The chemical problem at this site is that greasy and charged groups lie side by side: a binder has to cover leucine, isoleucine and valine side chains without stranding the glutamates, arginine and backbone polar groups among them. The target is a GIY-YIG domain-containing protein from a Puniceicoccaceae bacterium, and the binder is a nanobody. All structures and binding outcomes here are computational predictions, not measurements.

Target sequence: MSSYSQSGTWSVYIIRCADSTLYTGISTNVTRRFEEHTSSSPRSAKYLRGRTPLELIYAKEIGTQSEATIEERRIKALTKAQKLNLVAELS

Starting nanobody: EVQLVESGGGLVQAGGSLRLSCAASGRTSGPNSMGWFRQAPGKERTFVARIFSISGGTYYADSVKGRFTISRDNAKNTVYLQMNSLKPEDTAIYYCAAWDIYLNPGKPSYWGQGTQVTVSS

The two are predicted to dock like this:
């Protein structure tokens, strides 16, 4: 089965940049979104441009866009150490 | 399809060391990471360590930080787990895992058969 989300299901994800900073986002298709960020695509986030190589370290299906936005805000408020602990919660 | 084969498990005294190996074979696609999980009797499988193939970035569960080191040998397509200062609570079946973001960006896509590690008092 493909790893991408079905249409309408939102995930939260974390990318580690080359300078070790962390970027949090949401998407209905995390793999496609990550590829957009790693390319020279106009759709890539401006913050991530010039910070390659990028590394997708965390992704989790959440549900609605509203629910994913809430989780995105929660994760952005975490310390870097706390965000990195999310990688250790993989199962 | 990727096949993962663990080796290096065994019986070791508390305070001792052990090195696990995980050899990957078969087709590979896209960026990957590999890592280790463990399952103690009667408990759920839990994360131990992960290493990313491109960056070499490493991540550890809190229970093993400072004692375990994950590393890789790209030429051999093999990942290692050096386990030092072993404790009886480290006793478990250790499973190698591999992530393929084209199959699942958030969960491992491939699992090894597991190797037993037993730490005696």
């Amino acid at each position: 089965m493909s790893s991408y989300s079905q249409s309408g299901t939102w995930s939260v994800y974390i990318i580690r940049c080359a300078d070790s900073t962390l970027y949090t986002g949401i998407s209905t298709n995390v793999t496609r979104r990550f590829e957009e960020h790693t390319s020279s695509s106009p759709r890539s986030a401006k913050y991530l441009r010039g910070r390659t190589p990028l590394e997708l370290i965390y992704a989790k299906e959440i549900g609605t866009q509203s629910e994913a936005t809430i989780e995105e805000r929660r994760i952005k408020a975490l310390t870097k150490a706390q965000k990195l602990n999310l990688v250790a919660e993989l199962s | 399809e990727v096949q993962l084969v663990e080796s290096g498990g065994g019986l070791v005294q508390a305070g001792g060391s052990l090195r696990l190996s995980c050899a990957a074979s078969g087709r590979t696609s896209g960026p990957n990471s590999m890592g280790w999980f463990r399952q103690a009797p009667g408990k759920e499988r839990t994360f131990v360590a992960r290493i990313f193939s491109i960056s070499g970035g490493t991540y550890y569960a809190d229970s093993v930080k400072g004692r375990f080191t994950i590393s890789r040998d790209n030429a051999k397509n093999t990942v290692y787990l050096q386990m030092n200062s072993l404790k009886p609570e480290d006793t478990a079946i250790y499973y190698c895992a591999a992530w393929d973001i084209y199959l699942n960006p958030g969960k491992p896509s491939y699992w090894g058969q597991g190797t037993q590690v037993t730490v005696s008092s």

Numbering runs sequentially along each chain, without an antibody scheme. Mutations are always in the binder, and each variant is made from the template, the best design so far. Initially, CDR2 lies against the target strand carrying Glu55 and Ile57, CDR3 reaches the helix around Thr31, and the framework meets the target's C-terminal tail.

Gly56→Leu + Leu103→Arg ranks about level with the starting design, which remains the template. Position 56 in CDR2 finds no lasting partner as either residue, and Arg103 in CDR3 only grazes target Ser3. New contacts elsewhere, with target Pro53, Glu55 and Leu56, bring no net benefit.

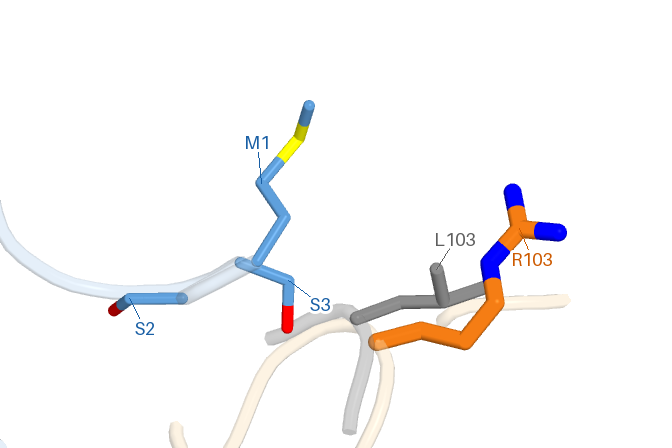
Leu103→Arg near target Met1, Ser2 and Ser3, with the old side chain gray, the new one orange and target residues blue. Here and below, any dashes link polar atoms that lie close in one sampled model; only those that persist from model to model count as bonds in the text.

Lys107→Gln is computed to be neutral and is not kept. Both side chains merely brush the target's terminal Ser91, so the charge at this CDR3 position seems to matter little in this pose.

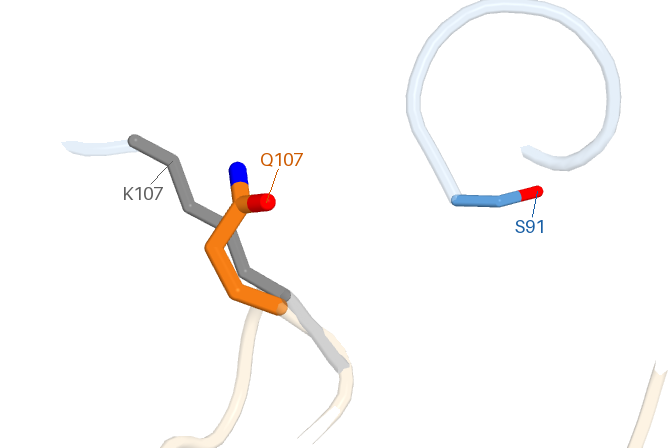
Lys107→Gln beside target Ser91.

Tyr59→Gly + Trp99→Asp ranks far worse. In the template, Tyr59 of CDR2 lies against target Arg16, Ile57 and Leu84, and Trp99 of CDR3 covers target Leu90. Glycine only skims the tail, aspartate has no steady partner, and the binder shifts. Stripping two aromatic rings from largely nonpolar partners is the likely cost, though their shares cannot be separated.

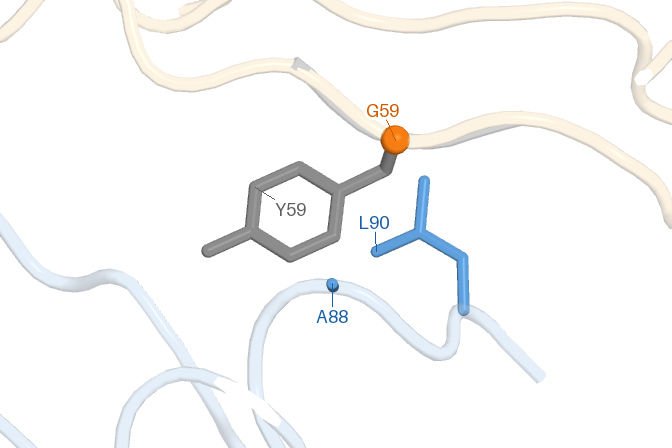
Tyr59→Gly with target Ala88 and Leu90, the old binder superimposed on the new pose.

Arg50→Tyr + Ile101→Phe is far inferior by the score. Arg50 in CDR2 makes only glancing contacts, whereas Ile101 in CDR3 fits against target Thr31 and Phe34 and hydrogen-bonds to Thr31 through its backbone. The variant cannot be placed reliably, so crowding by the new rings is only a guess.

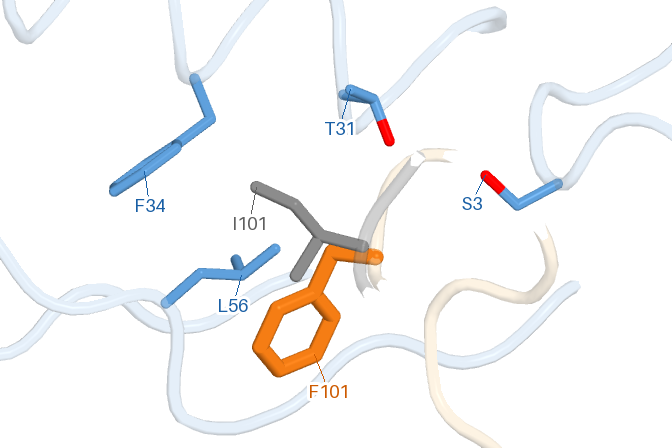
Ile101→Phe laid onto the template's pose, with target Thr31, Phe34 and Leu56.

Pro105→Ile + Gly106→Tyr ranks better and becomes the template. In CDR3, Ile105 keeps proline's contacts with target Val30 and Ala59 and adds Leu56. Where glycine hardly reached the target, Tyr106 lies along Ala59 and Lys60 and hydrogen-bonds to Ser11. The pose adjusts, giving CDR2 new contacts with target Pro53, Glu55 and Val87, although binder Tyr59 leaves Ile57. Fuller coverage of the strand plausibly explains the gain, which belongs to the pair.

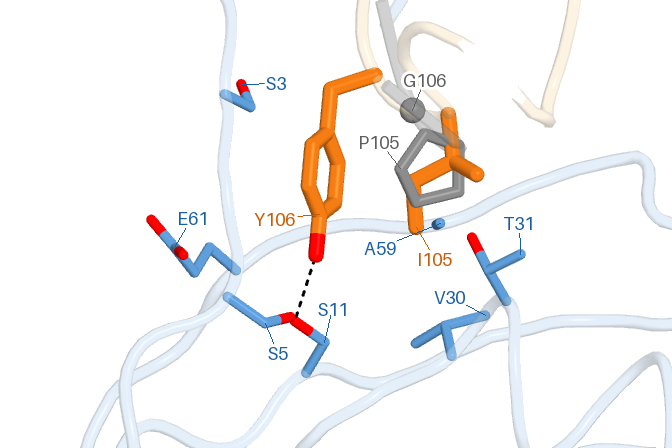
Pro105→Ile + Gly106→Tyr among target residues including Ser11, Val30, Ala59 and Glu61.

Gly57→Leu + Leu103→Arg is computed to be favorable, and both mutations carry forward. Leu57 gives CDR2 a side chain against target Arg16 and Ile57, where glycine offered nothing, and binder Tyr59 gains a hydrogen bond to the backbone of target Leu84. Some framework packing on the tail is lost. Position 103 stays off the target, which points toward Leu57 as the cause, but it is not tested alone.

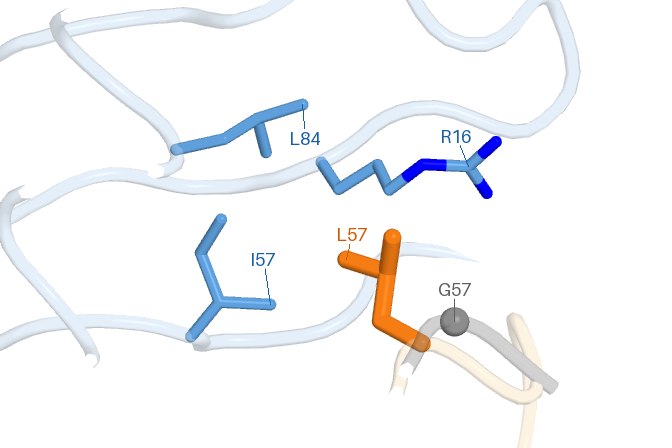
Gly57→Leu with target Arg16, Ile57 and Leu84.

With Phe52→Leu + Ile54→Thr, both in CDR2, the design ranks far worse. Leu52 still meets target Glu55 and Ile57 but no longer reaches Val87, while Thr54 preserves isoleucine's contacts. Elsewhere, binder Asn32 and Tyr59 lose hydrogen bonds to the target backbone, and Leu57 slips off target Ile57. The smaller side chains may support the surrounding interface less well.

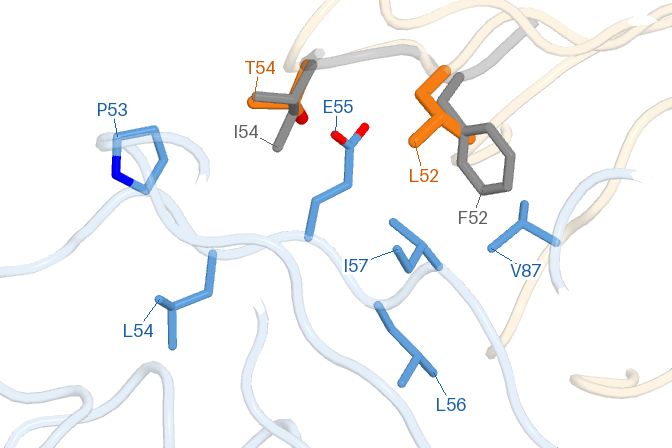
Phe52→Leu + Ile54→Thr with target Pro53 through Ile57, and Val87.

Ser55→Gln is computed to be strongly unfavorable. Serine rests against target Arg16 and hydrogen-bonds to Glu55 through both side chain and backbone. Glutamine keeps the backbone bond but trades the other for bonds to target Arg16 and the Pro53 backbone, while binder Asn32 and Tyr59 again lose theirs. The longer side chain apparently makes its local contacts at the expense of the wider fit.

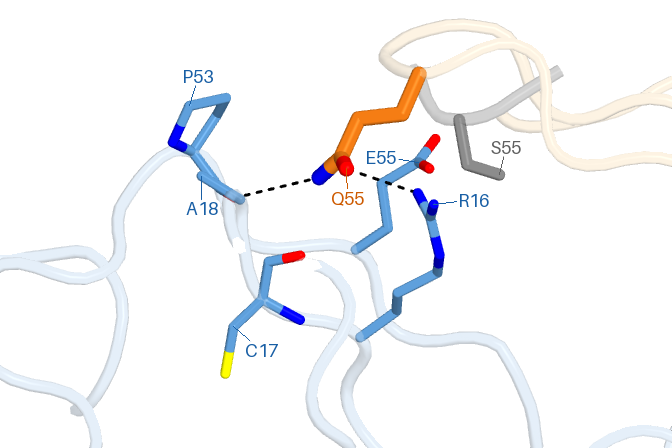
Ser55→Gln with target residues including Arg16, Pro53 and Glu55.

Ser53→Ala + Tyr106→Phe leaves the ranking essentially unchanged, and the template stands. Position 53 bonds to target Glu55 through its backbone, which alanine can do equally well. Phe106 gives up the hydrogen bond to target Ser11 but still covers Ala59, Lys60 and Glu61. Both hydroxyls therefore look dispensable.

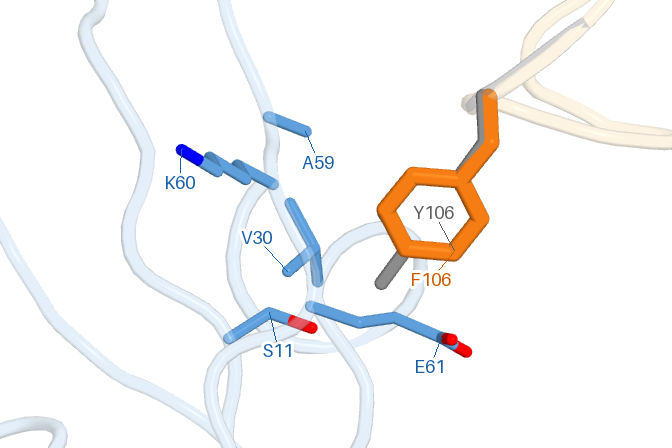
Tyr106→Phe with target Ser11, Val30, Ala59, Lys60 and Glu61.

Pro31→Leu is superior by the score and joins the template. Neither residue at this CDR1 position stays in contact with the target, so the contacts do not explain the result. Releasing proline's backbone restraint next to binder Asn32 might help, but that is conjecture.

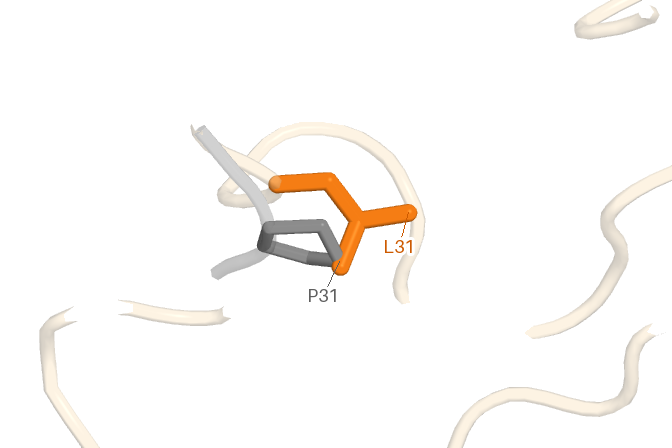
Pro31→Leu, with no target residue near enough to draw.

Ile54→Asn ranks worse. Asparagine retains the backbone hydrogen bond and packing with target Glu55 but loses Pro53. A proline ring offers a nonpolar face, which a branched hydrocarbon probably covers better than an amide does.

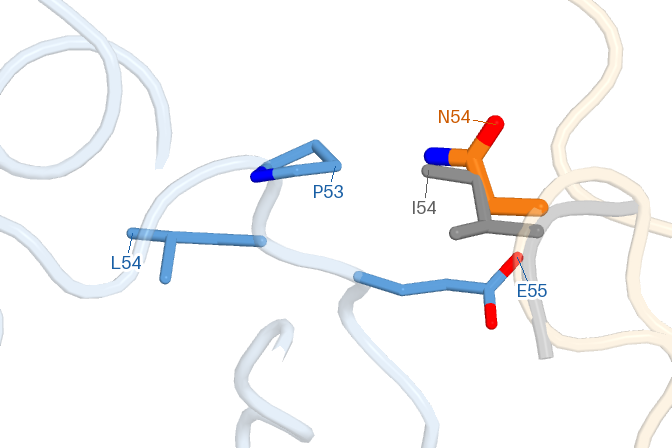
Ile54→Asn beside target Pro53, Leu54 and Glu55.

Phe52→Gly + Tyr106→Ile is far inferior by the score. It removes one ring from target Glu55, Ile57 and Val87 and another from the stretch between Ala59 and Glu61. No trustworthy pose emerges, so the new contacts are unknown, and lost packing in both loops is only a likely explanation.

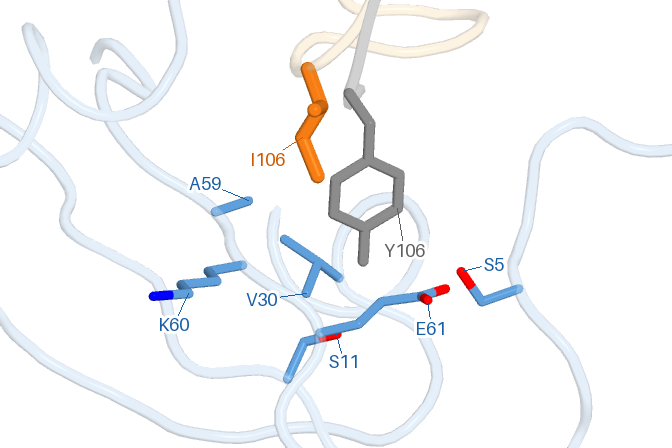
Tyr106→Ile laid onto the template's pose, with target residues including Ser11, Ala59, Lys60 and Glu61.

For Phe52→Gly + Tyr106→Asn, the computed effect is strongly unfavorable. Gly52 scarcely reaches target Glu55, and Asn106 replaces tyrosine's broad packing with a hydrogen bond to the backbone of target Ala59. The binder moves, gaining a salt bridge from its Arg50 to target Glu55 while losing contacts made by its Ser53 and Ile54. The new polar links seem a poor substitute for the two rings.

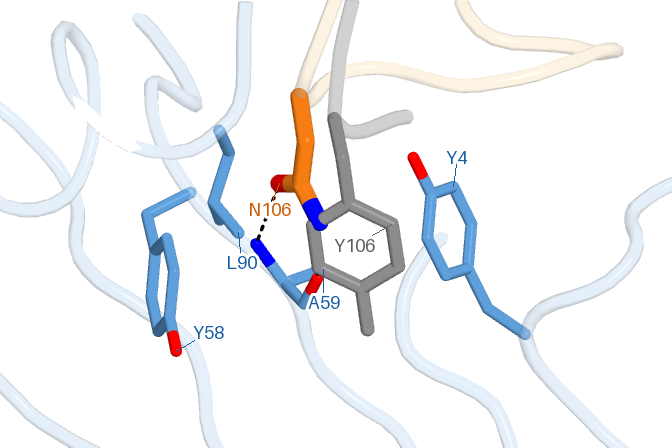
Tyr106→Asn with target Tyr4, Tyr58, Ala59 and Leu90, the old binder superimposed on the new pose.

Tyr59→Arg + Arg103→Gln ranks better and is adopted as the template. Tyr59 lay against target Leu84, Val87 and Ala88 and bonded to the Leu84 backbone. Arg59 keeps Val87, hydrogen-bonds to the backbones of target Ile57 and Leu86, and forms a salt bridge with Glu89. Framework Phe37 and Arg45 gain contacts at the end of the tail, while some packing elsewhere lapses. Arginine plausibly suits this spot because its aliphatic stem can pack while its guanidinium serves carbonyls and a carboxylate. Position 103 remains out of contact, though a contribution from it cannot be excluded.

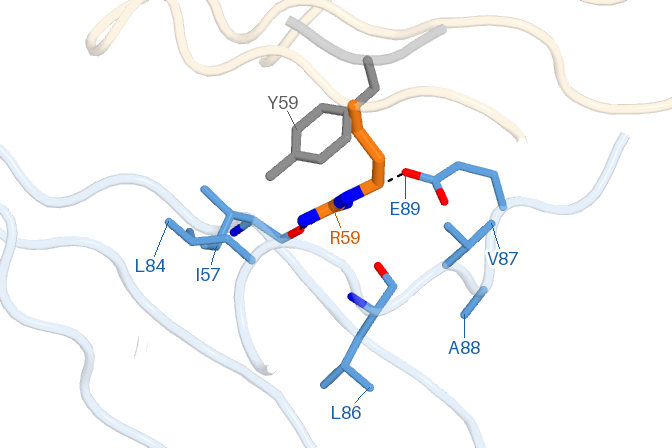
Tyr59→Arg with target Ile57, Leu84 and Leu86 through Glu89.

Trp99→Ala + Tyr106→Asn is computed to be highly unfavorable. In the template, Trp99 now leans on target Glu89, and Tyr106 spans target Ala59 to Glu61. The variant has no dependable pose to inspect, but the result is consistent with a need for at least one of these large aromatic surfaces.

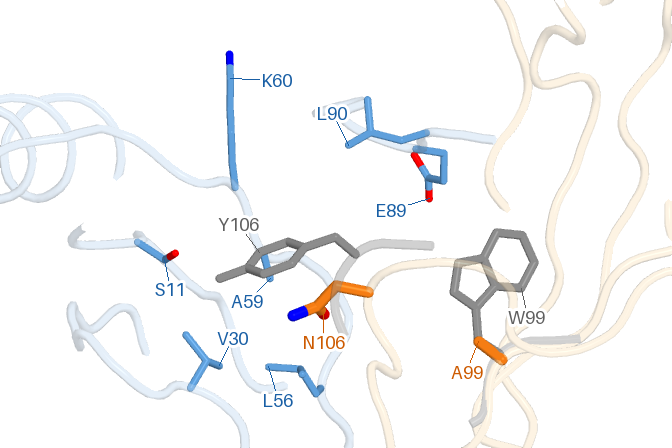
Trp99→Ala + Tyr106→Asn laid onto the template's pose, with target residues including Ser11, Ala59, Lys60 and Glu89.

Phe52→Gly + Ile105→Pro ranks far worse. Gly52 loses hold of target Glu55 and Ile57, while Pro105 leaves Val30 and only brushes Leu56 and Ala59. The pose shifts, and framework Phe37 and Arg45 lose contacts with the tail. Packing over the strand may thus help position distant parts of the interface, though either mutation could be responsible.

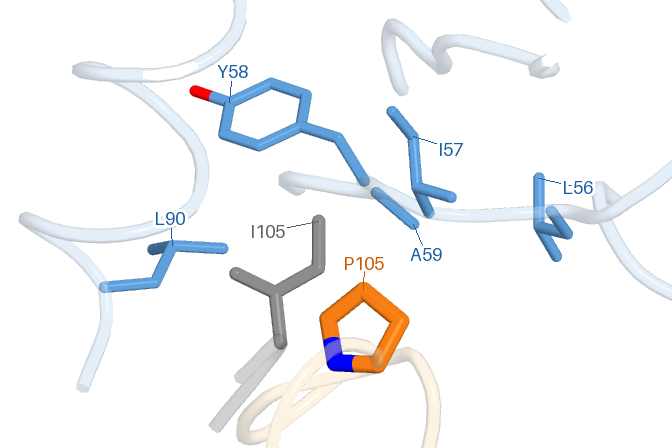
Ile105→Pro with target Leu56 through Ala59 and Leu90, the old binder superimposed on the new pose.

The best design overall is the template carrying Pro31→Leu + Gly57→Leu + Tyr59→Arg + Leu103→Gln + Pro105→Ile + Gly106→Tyr. It ranks far better than the start, and its interface is predicted with confidence.

Final nanobody: EVQLVESGGGLVQAGGSLRLSCAASGRTSGLNSMGWFRQAPGKERTFVARIFSISGLTRYADSVKGRFTISRDNAKNTVYLQMNSLKPEDTAIYYCAAWDIYQNIYKPSYWGQGTQVTVSS

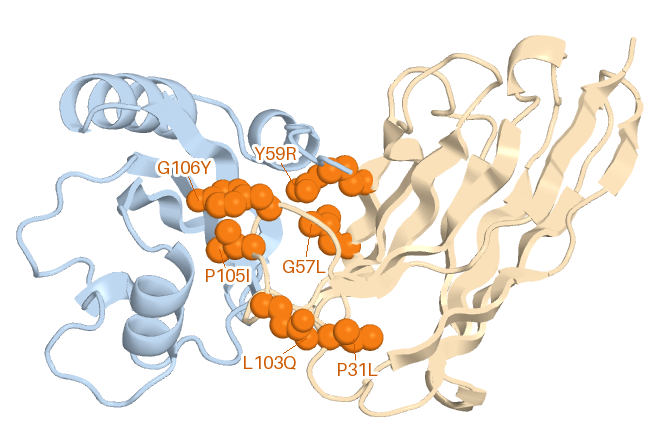
The whole final complex, target pale blue and binder pale orange, with side chains that differ from the start as orange spheres.

The predictions favor a binder that covers the target from Pro53 to Glu61 with nonpolar side chains while hydrogen-bonding to its backbone. In CDR2, that means phenylalanine at 52, a branched hydrophobe at 54 over target Pro53, a small serine at 55 bonding to target Glu55, and leucine at 57 against target Ile57. In CDR3, it means isoleucine at 105 and an aromatic ring at 106, with the hydroxyl apparently optional. On one flank, binder Ile101 and Tyr102 hold the helix around target Thr31. On the other, binder Arg50 and Arg59 pair with target Glu89, while Trp99 and the framework pack against the tail.

The predictions disfavor glutamine at binder position 55, asparagine at 54, and bulky rings introduced together at 50 and 101. Every variant that removes the ring at 52, 99 or 106 also ranks far worse, although each carries a second mutation. Extra hydrogen bonds alone are no guarantee of better predicted binding, since the models appear to reward them only when the surrounding fit survives.